# Shaping a helical minibinder against Csm2

A phenylalanine near the end of the target chain offers a broad aromatic face at one edge of the binding site, which otherwise mixes nonpolar patches with charged helical surfaces and a short loop. The target is Csm2, a CRISPR system protein from Mediterraneibacter. All structures and outcomes here are computed predictions, and none is measured.

Target sequence: MKLTEETYINLAEKVINELSRSKKIVRGREQPIKLITTSKIRNLLAIMMDIKNDILESGTETLTPELAGRIQYLKVRMIYEAGRDESVKEFLRISQLIGCVDKSGTSRKNYLLITRYMEALVAFRKFRGDDE

Starting binder: SAADEAVLAAFEENIENLEETIEFLEKRKESGEMPPEIAEELIEMAGKNKAQLEAQKERFIERIESQ

Modelled complex:
Amino acid sequence: MKLTEETYINLAEKVINELSRSKKIVRGREQPIKLITTSKIRNLLAIMMDIKNDILESGTETLTPELAGRIQYLKVRMIYEAGRDESVKEFLRISQLIGCVDKSGTSRKNYLLITRYMEALVAFRKFRGDDE
Amino acid sequence: SAADEAVLAAFEENIENLEETIEFLEKRKESGEMPPEIAEELIEMAGKNKAQLEAQKERFIERIESQ
Repeated sequence: MKLTEETYINLAEKVINELSRSKKIVRGREQPIKLITTSKIRNLLAIMMDIKNDILESGTETLTPELAGRIQYLKVRMIYEAGRDESVKEFLRISQLIGCVDKSGTSRKNYLLITRYMEALVAFRKFRGDDE
Repeated sequence: SAADEAVLAAFEENIENLEETIEFLEKRKESGEMPPEIAEELIEMAGKNKAQLEAQKERFIERIESQ
């Protein structure tokens, strides 16, 4: 399903449900992958919100090279967190968040939609409970 | 200017999208299709996003009127 104004809430629900069932193979046996905590999703969202606030101040629909560069740094941060935390790695894989950010290009509208998708992901994750 | 009008239209489109999202969530809550706790949280988030856009739109208007 593509990320759109009409689909992002339903997509976020499906992502959290699929993520809660994620498993890996260890020594020929399935083991569950720890579900990412709400806190960890919020940490990524906070970085995204800082960029969003500056986008809203920019006064243009097309992102400046400086703002686009900050979005590229966001991807570097996501990759770093995935490398150190399996629950973040699986979250980014199932949500396809890195790909969504890549596809947004310089579009202000698309970046803002991604931030709303992240907020929905937080809400569905929080509702599920068992947060540490 | 035409550039300024495009930015204002973008603010208004985003605000309208959030209003439609709130309406959608209210309907889902009332119908029972979505647990009230999730629907209420999503509505609160959408409302905060809308308020932020409204404030930034007003700041933008003030800026262009001062030029």

The 67-residue binder has two helices joined by a loop. Its P35, I38 and L42 cover the patch around target F124 and F127, its N49 and Q52 hydrogen-bond to target K52, and its V7 and F60 rest on target G59. All mutations are in the binder.

## 1. N14→D

This mutant far outperforms the starting design in silico. On helix 1, asparagine only grazes target L112, whereas aspartate forms a salt bridge with target R108. The two side chains are similar in size, so the new charge likely explains the gain. D14 is carried forward in the running best.

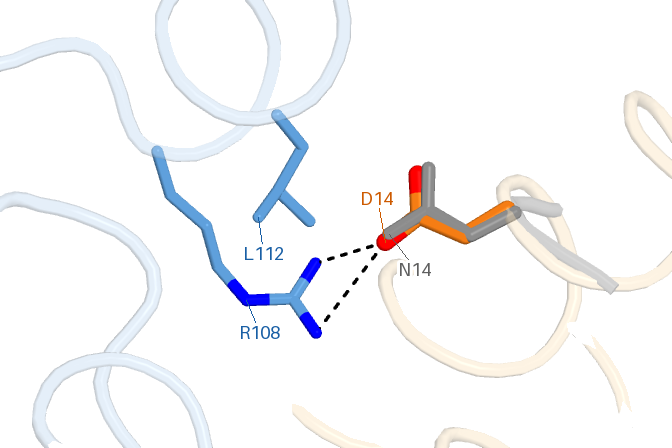
N14→D beside target R108 and L112, with the old side chain gray, the new one orange and target residues blue. The close-ups each come from a single predicted structure, whose polar contacts are dashed; the text goes by what most predictions agree on, which may be fewer bonds.

## 2. D14→L + P35→A

The pair scores far below the running best. Leucine trades the bridge to target R108 for packing against K109 and L112, and alanine gives up the binder loop's contact with target F127. Binder V7 and F60 also leave the target loop. Losing the bridge is a plausible cost, but the two mutations' effects cannot be separated.

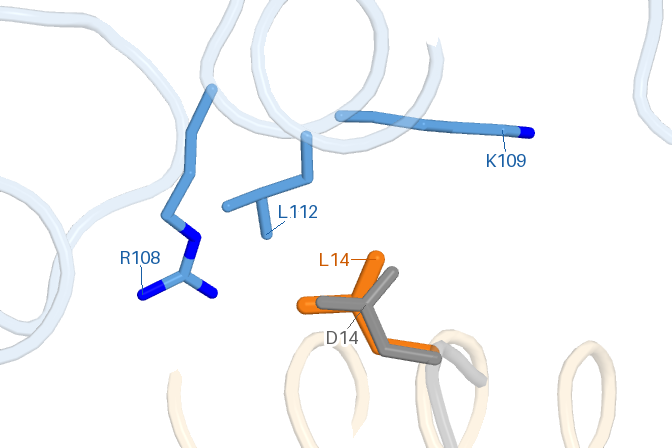
D14→L with target R108, K109 and L112.

## 3. V7→F + F60→L

Together these are predicted to destabilize the complex greatly. F7 keeps valine's contacts with target G59 and T60 and also reaches R108, while L60, on helix 2, loses hold of target G59. The new ring may crowd the salt bridge, the leucine may be too short, or both.

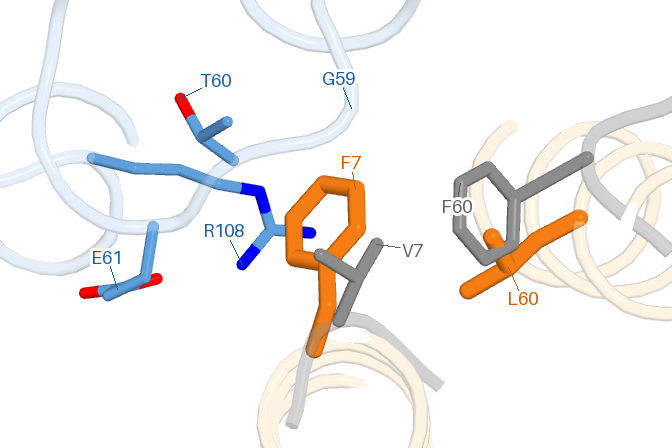
V7→F + F60→L with target G59, T60, E61 and R108.

## 4. F24→W + I38→V

This combination scores above the running best. On helix 1, the larger tryptophan stays against target I9 and extends to N10. On helix 2, the smaller valine keeps target F124 and F127 but no longer reaches A123. Wider aromatic coverage may help, though neither mutation is tested alone. Both join D14 in the running best.

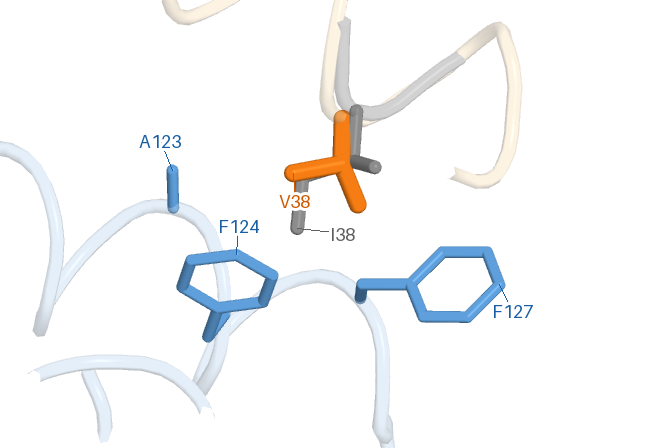
I38→V with target A123, F124 and F127.

## 5. F11→Y

The change is computed to be strongly unfavorable. Phenylalanine on helix 1 just brushes target L56 and R108, and tyrosine's hydroxyl adds a hydrogen bond to the L56 backbone. Elsewhere, binder V7, Q52 and F60 lose their respective contacts with target T60, K52 and G59. Accommodating the hydroxyl may shift the helices at a cost greater than the bond repays.

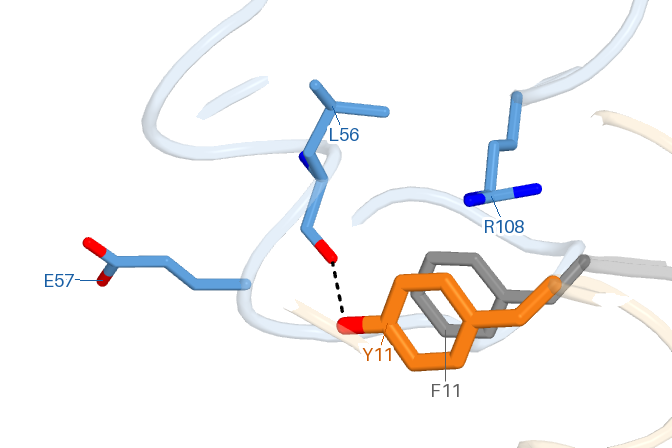
F11→Y with target L56, E57 and R108.

## 6. E41→Q

This mutant underperforms by a wide margin in silico. Glutamine, on helix 2, lies against target A123 as glutamate does, but it cannot keep the salt bridge to target K126. Distant contacts with target E57, G59 and T60 also disappear. Since the shape hardly changes, the charge appears to be what matters.

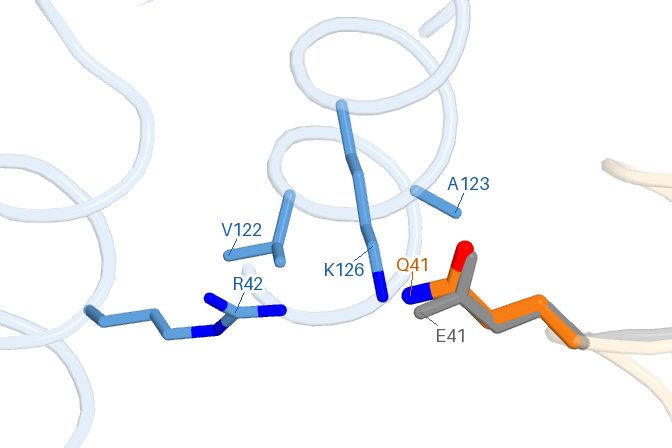
E41→Q with target R42, V122, A123 and K126.

## 7. P35→K

The mutant scores about level with the running best and is not kept. Proline in the binder loop sits against target F127, which lysine only skims, while binder E41 gains contact with that ring. Proline therefore seems dispensable, which hints that position 14 accounts for the drop in mutant 2, although alanine need not behave like lysine.

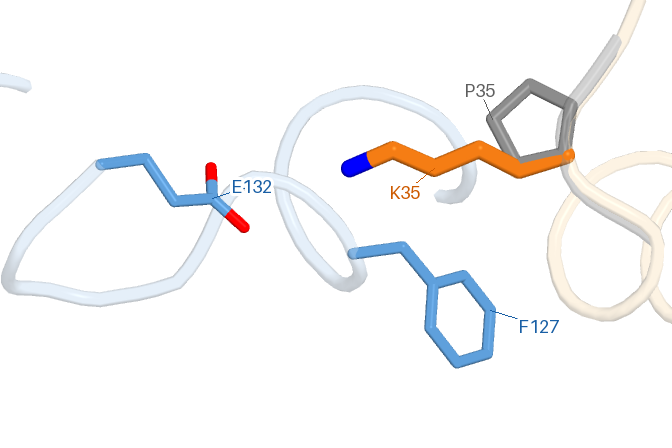
P35→K with target F127 and E132.

## 8. F11→Y + N17→I

The two mutations score far below the running best. Y11 replaces phenylalanine's light contacts with hydrogen bonds to the backbone of target L56 and E57, and I17, on helix 1, meets target E5 just as asparagine does. The same contacts with target T60, K52 and G59 vanish as in mutant 5, so tyrosine alone could explain the result.

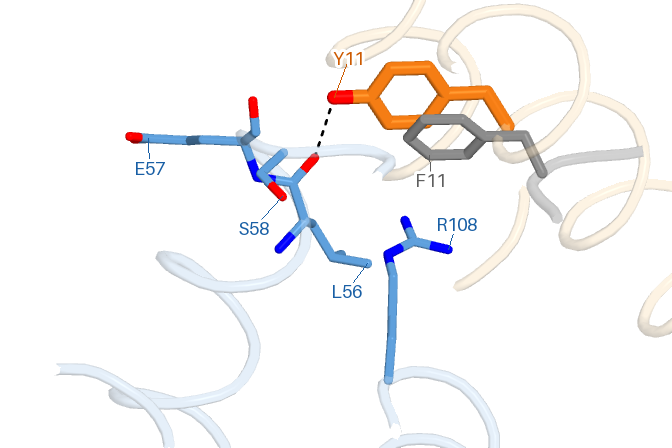
F11→Y with target L56, E57, S58 and R108.

## 9. N49→D

The mutation is computed to be roughly neutral, and N49 stays. From helix 2, asparagine hydrogen-bonds to both target K52 and E119. Aspartate makes a salt bridge with the lysine but brings a negative charge near the glutamate, so attraction and repulsion plausibly cancel.

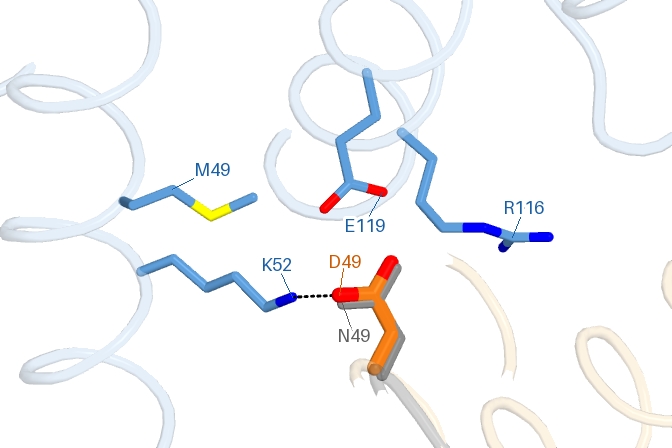
N49→D with target M49, K52, R116 and E119.

## 10. F11→Y + E41→L

A large destabilization of the complex is predicted. Tyrosine again bonds to the backbone of target L56, while binder Q52 and F60 let go of target K52 and G59. Leucine preserves packing with target A123 but forfeits the K126 bridge. Each echoes an unfavorable single mutant, so both probably contribute.

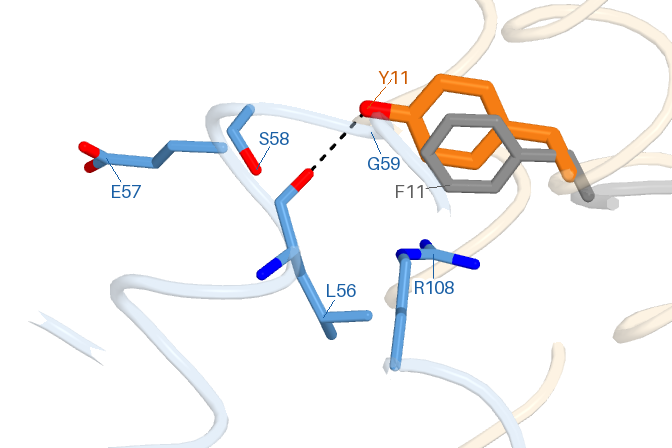
F11→Y with target L56, E57, S58, G59 and R108.

## 11. L42→P

This mutant scores far below the running best. Leucine nestles among target I9, A120, A123 and F124. With proline, the binder cannot be placed reliably, so its new contacts are unknown. Proline lacks the backbone hydrogen that a helix uses for bonding, and it likely distorts helix 2 as well as removing a nonpolar anchor.

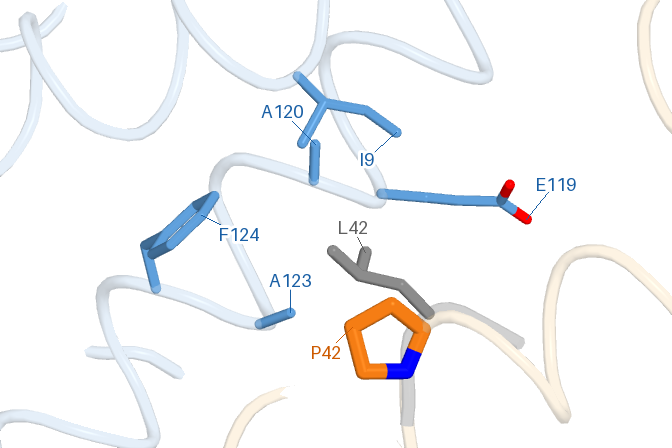
L42→P laid onto the earlier design's pose, with target I9, E119, A120, A123 and F124.

## 12. V7→I

Isoleucine underperforms valine in silico. Both lie against target G59 and T60, but in the mutant, binder F11 gains contact with G59 and binder F60 loses it. The extra carbon may disturb a close fit at the target loop, a reading also consistent with phenylalanine in mutant 3.

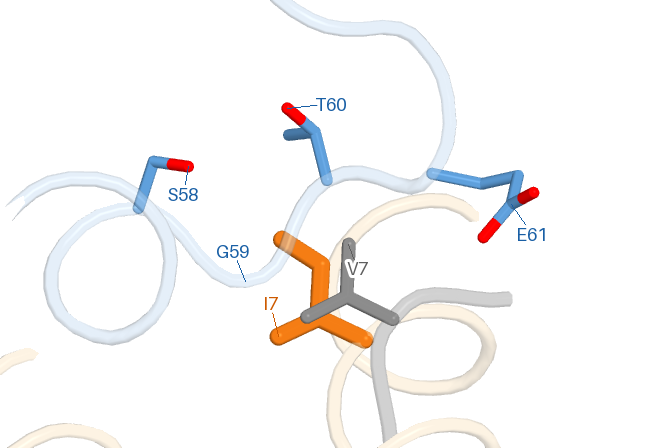
V7→I with target S58, G59, T60 and E61.

## 13. F11→Y + A46→N

The pair is computed to be unfavorable. Y11 bonds to the backbone of target L56 and rests on G59, with the same losses elsewhere as in mutant 5. On helix 2, alanine has no stable target partner, whereas asparagine lightly touches target Y8 and R116. Binder N17 gains a hydrogen bond to target E5, and binder L18 settles against target R116. The drop is smaller than with tyrosine alone, so N46 may partly compensate.

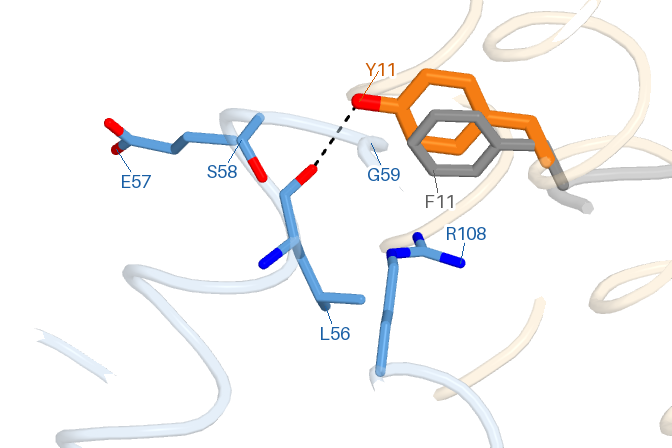
F11→Y with target L56, E57, S58, G59 and R108.

## 14. L18→N + Q52→F

In silico, this mutant underperforms badly. On helix 1, asparagine has the same marginal contact with target R116 as leucine. On helix 2, phenylalanine lies against target N53 and L56 but cannot make glutamine's hydrogen bonds to target K52 and N53, and binder Q56 slips off target E57. The lost bonds are a likely cause, though a polar residue at 18 could also weaken the binder's own packing.

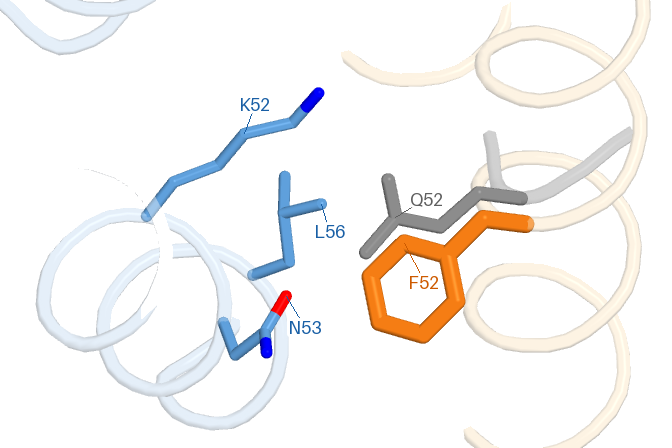
Q52→F with target K52, N53 and L56.

## 15. F60→W

Tryptophan is predicted to destabilize the complex. It contacts target G59 as phenylalanine does, gaining no new partner, while binder V7 loses target T60. The bulkier ring may nudge this end of the binder out of position.

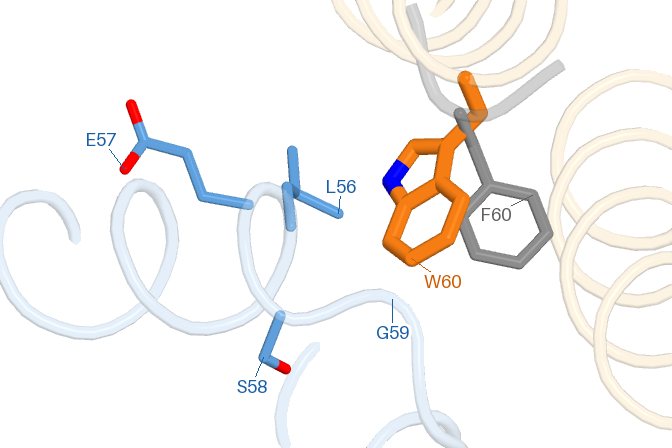
F60→W with target L56, E57, S58 and G59.

## 16. L18→P

The mutation is computed to be highly unfavorable. Losing leucine's faint contact with target R116 hardly explains this. However, binder V7, N17 and Q52 also lose contacts with target T60, E5 and K52, and binder E41 gains a salt bridge to target R42. Such scattered changes suggest that proline distorts helix 1 and shifts the whole binder.

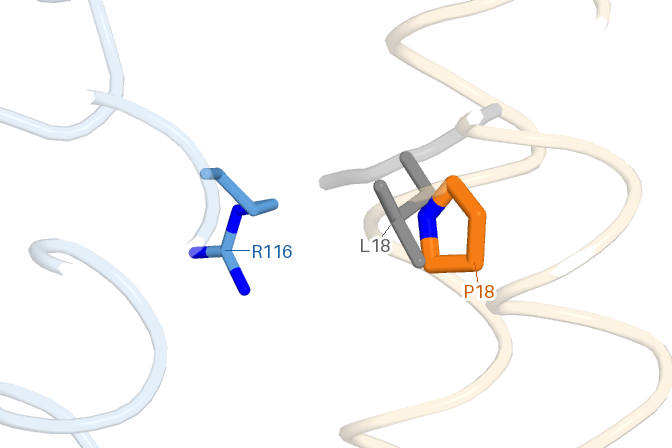
L18→P with target R116.

## What this target wants from a binder

The best design overall is mutant 4, which carries N14→D + F24→W + I38→V. It scores far above the start, and its interface is predicted with confidence.

Final binder: SAADEAVLAAFEEDIENLEETIEWLEKRKESGEMPPEVAEELIEMAGKNKAQLEAQKERFIERIESQ

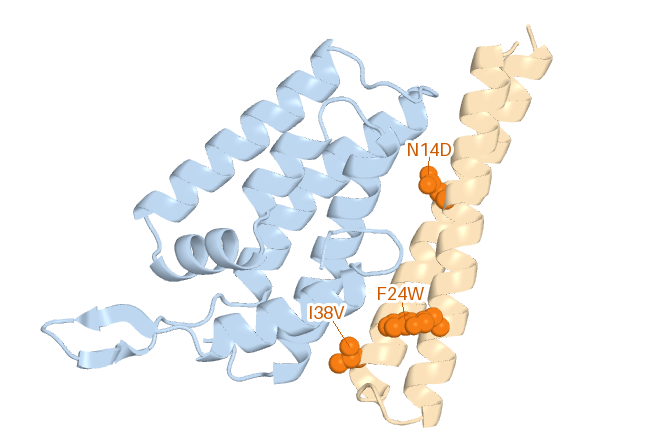
The final complex, with the target pale blue, the binder pale orange and the side chains changed by N14→D + F24→W + I38→V as orange spheres.

The predictions favor acidic side chains at binder positions 14 and 41, facing target R108 and K126. At binder position 49, between opposite target charges, an acid offers no clear advantage over an amide. Glutamine at binder position 52 appears well suited to hydrogen bonding with target K52 and N53.

For nonpolar packing, the predictions favor binder L42 against target I9, A120, A123 and F124. Binder W24 and V38 are supported as a pair, the first on target I9 and N10 and the second on target F124 and F127. At the target's G59 loop, binder V7, F11 and F60 fare better than every replacement tried, whereas binder position 35 tolerates lysine.

The predictions disfavor proline within either helix, neutralizing E41, extra bulk at binder positions 7 and 60, and tyrosine at 11, whose new hydrogen bond repeatedly comes with lost contacts elsewhere.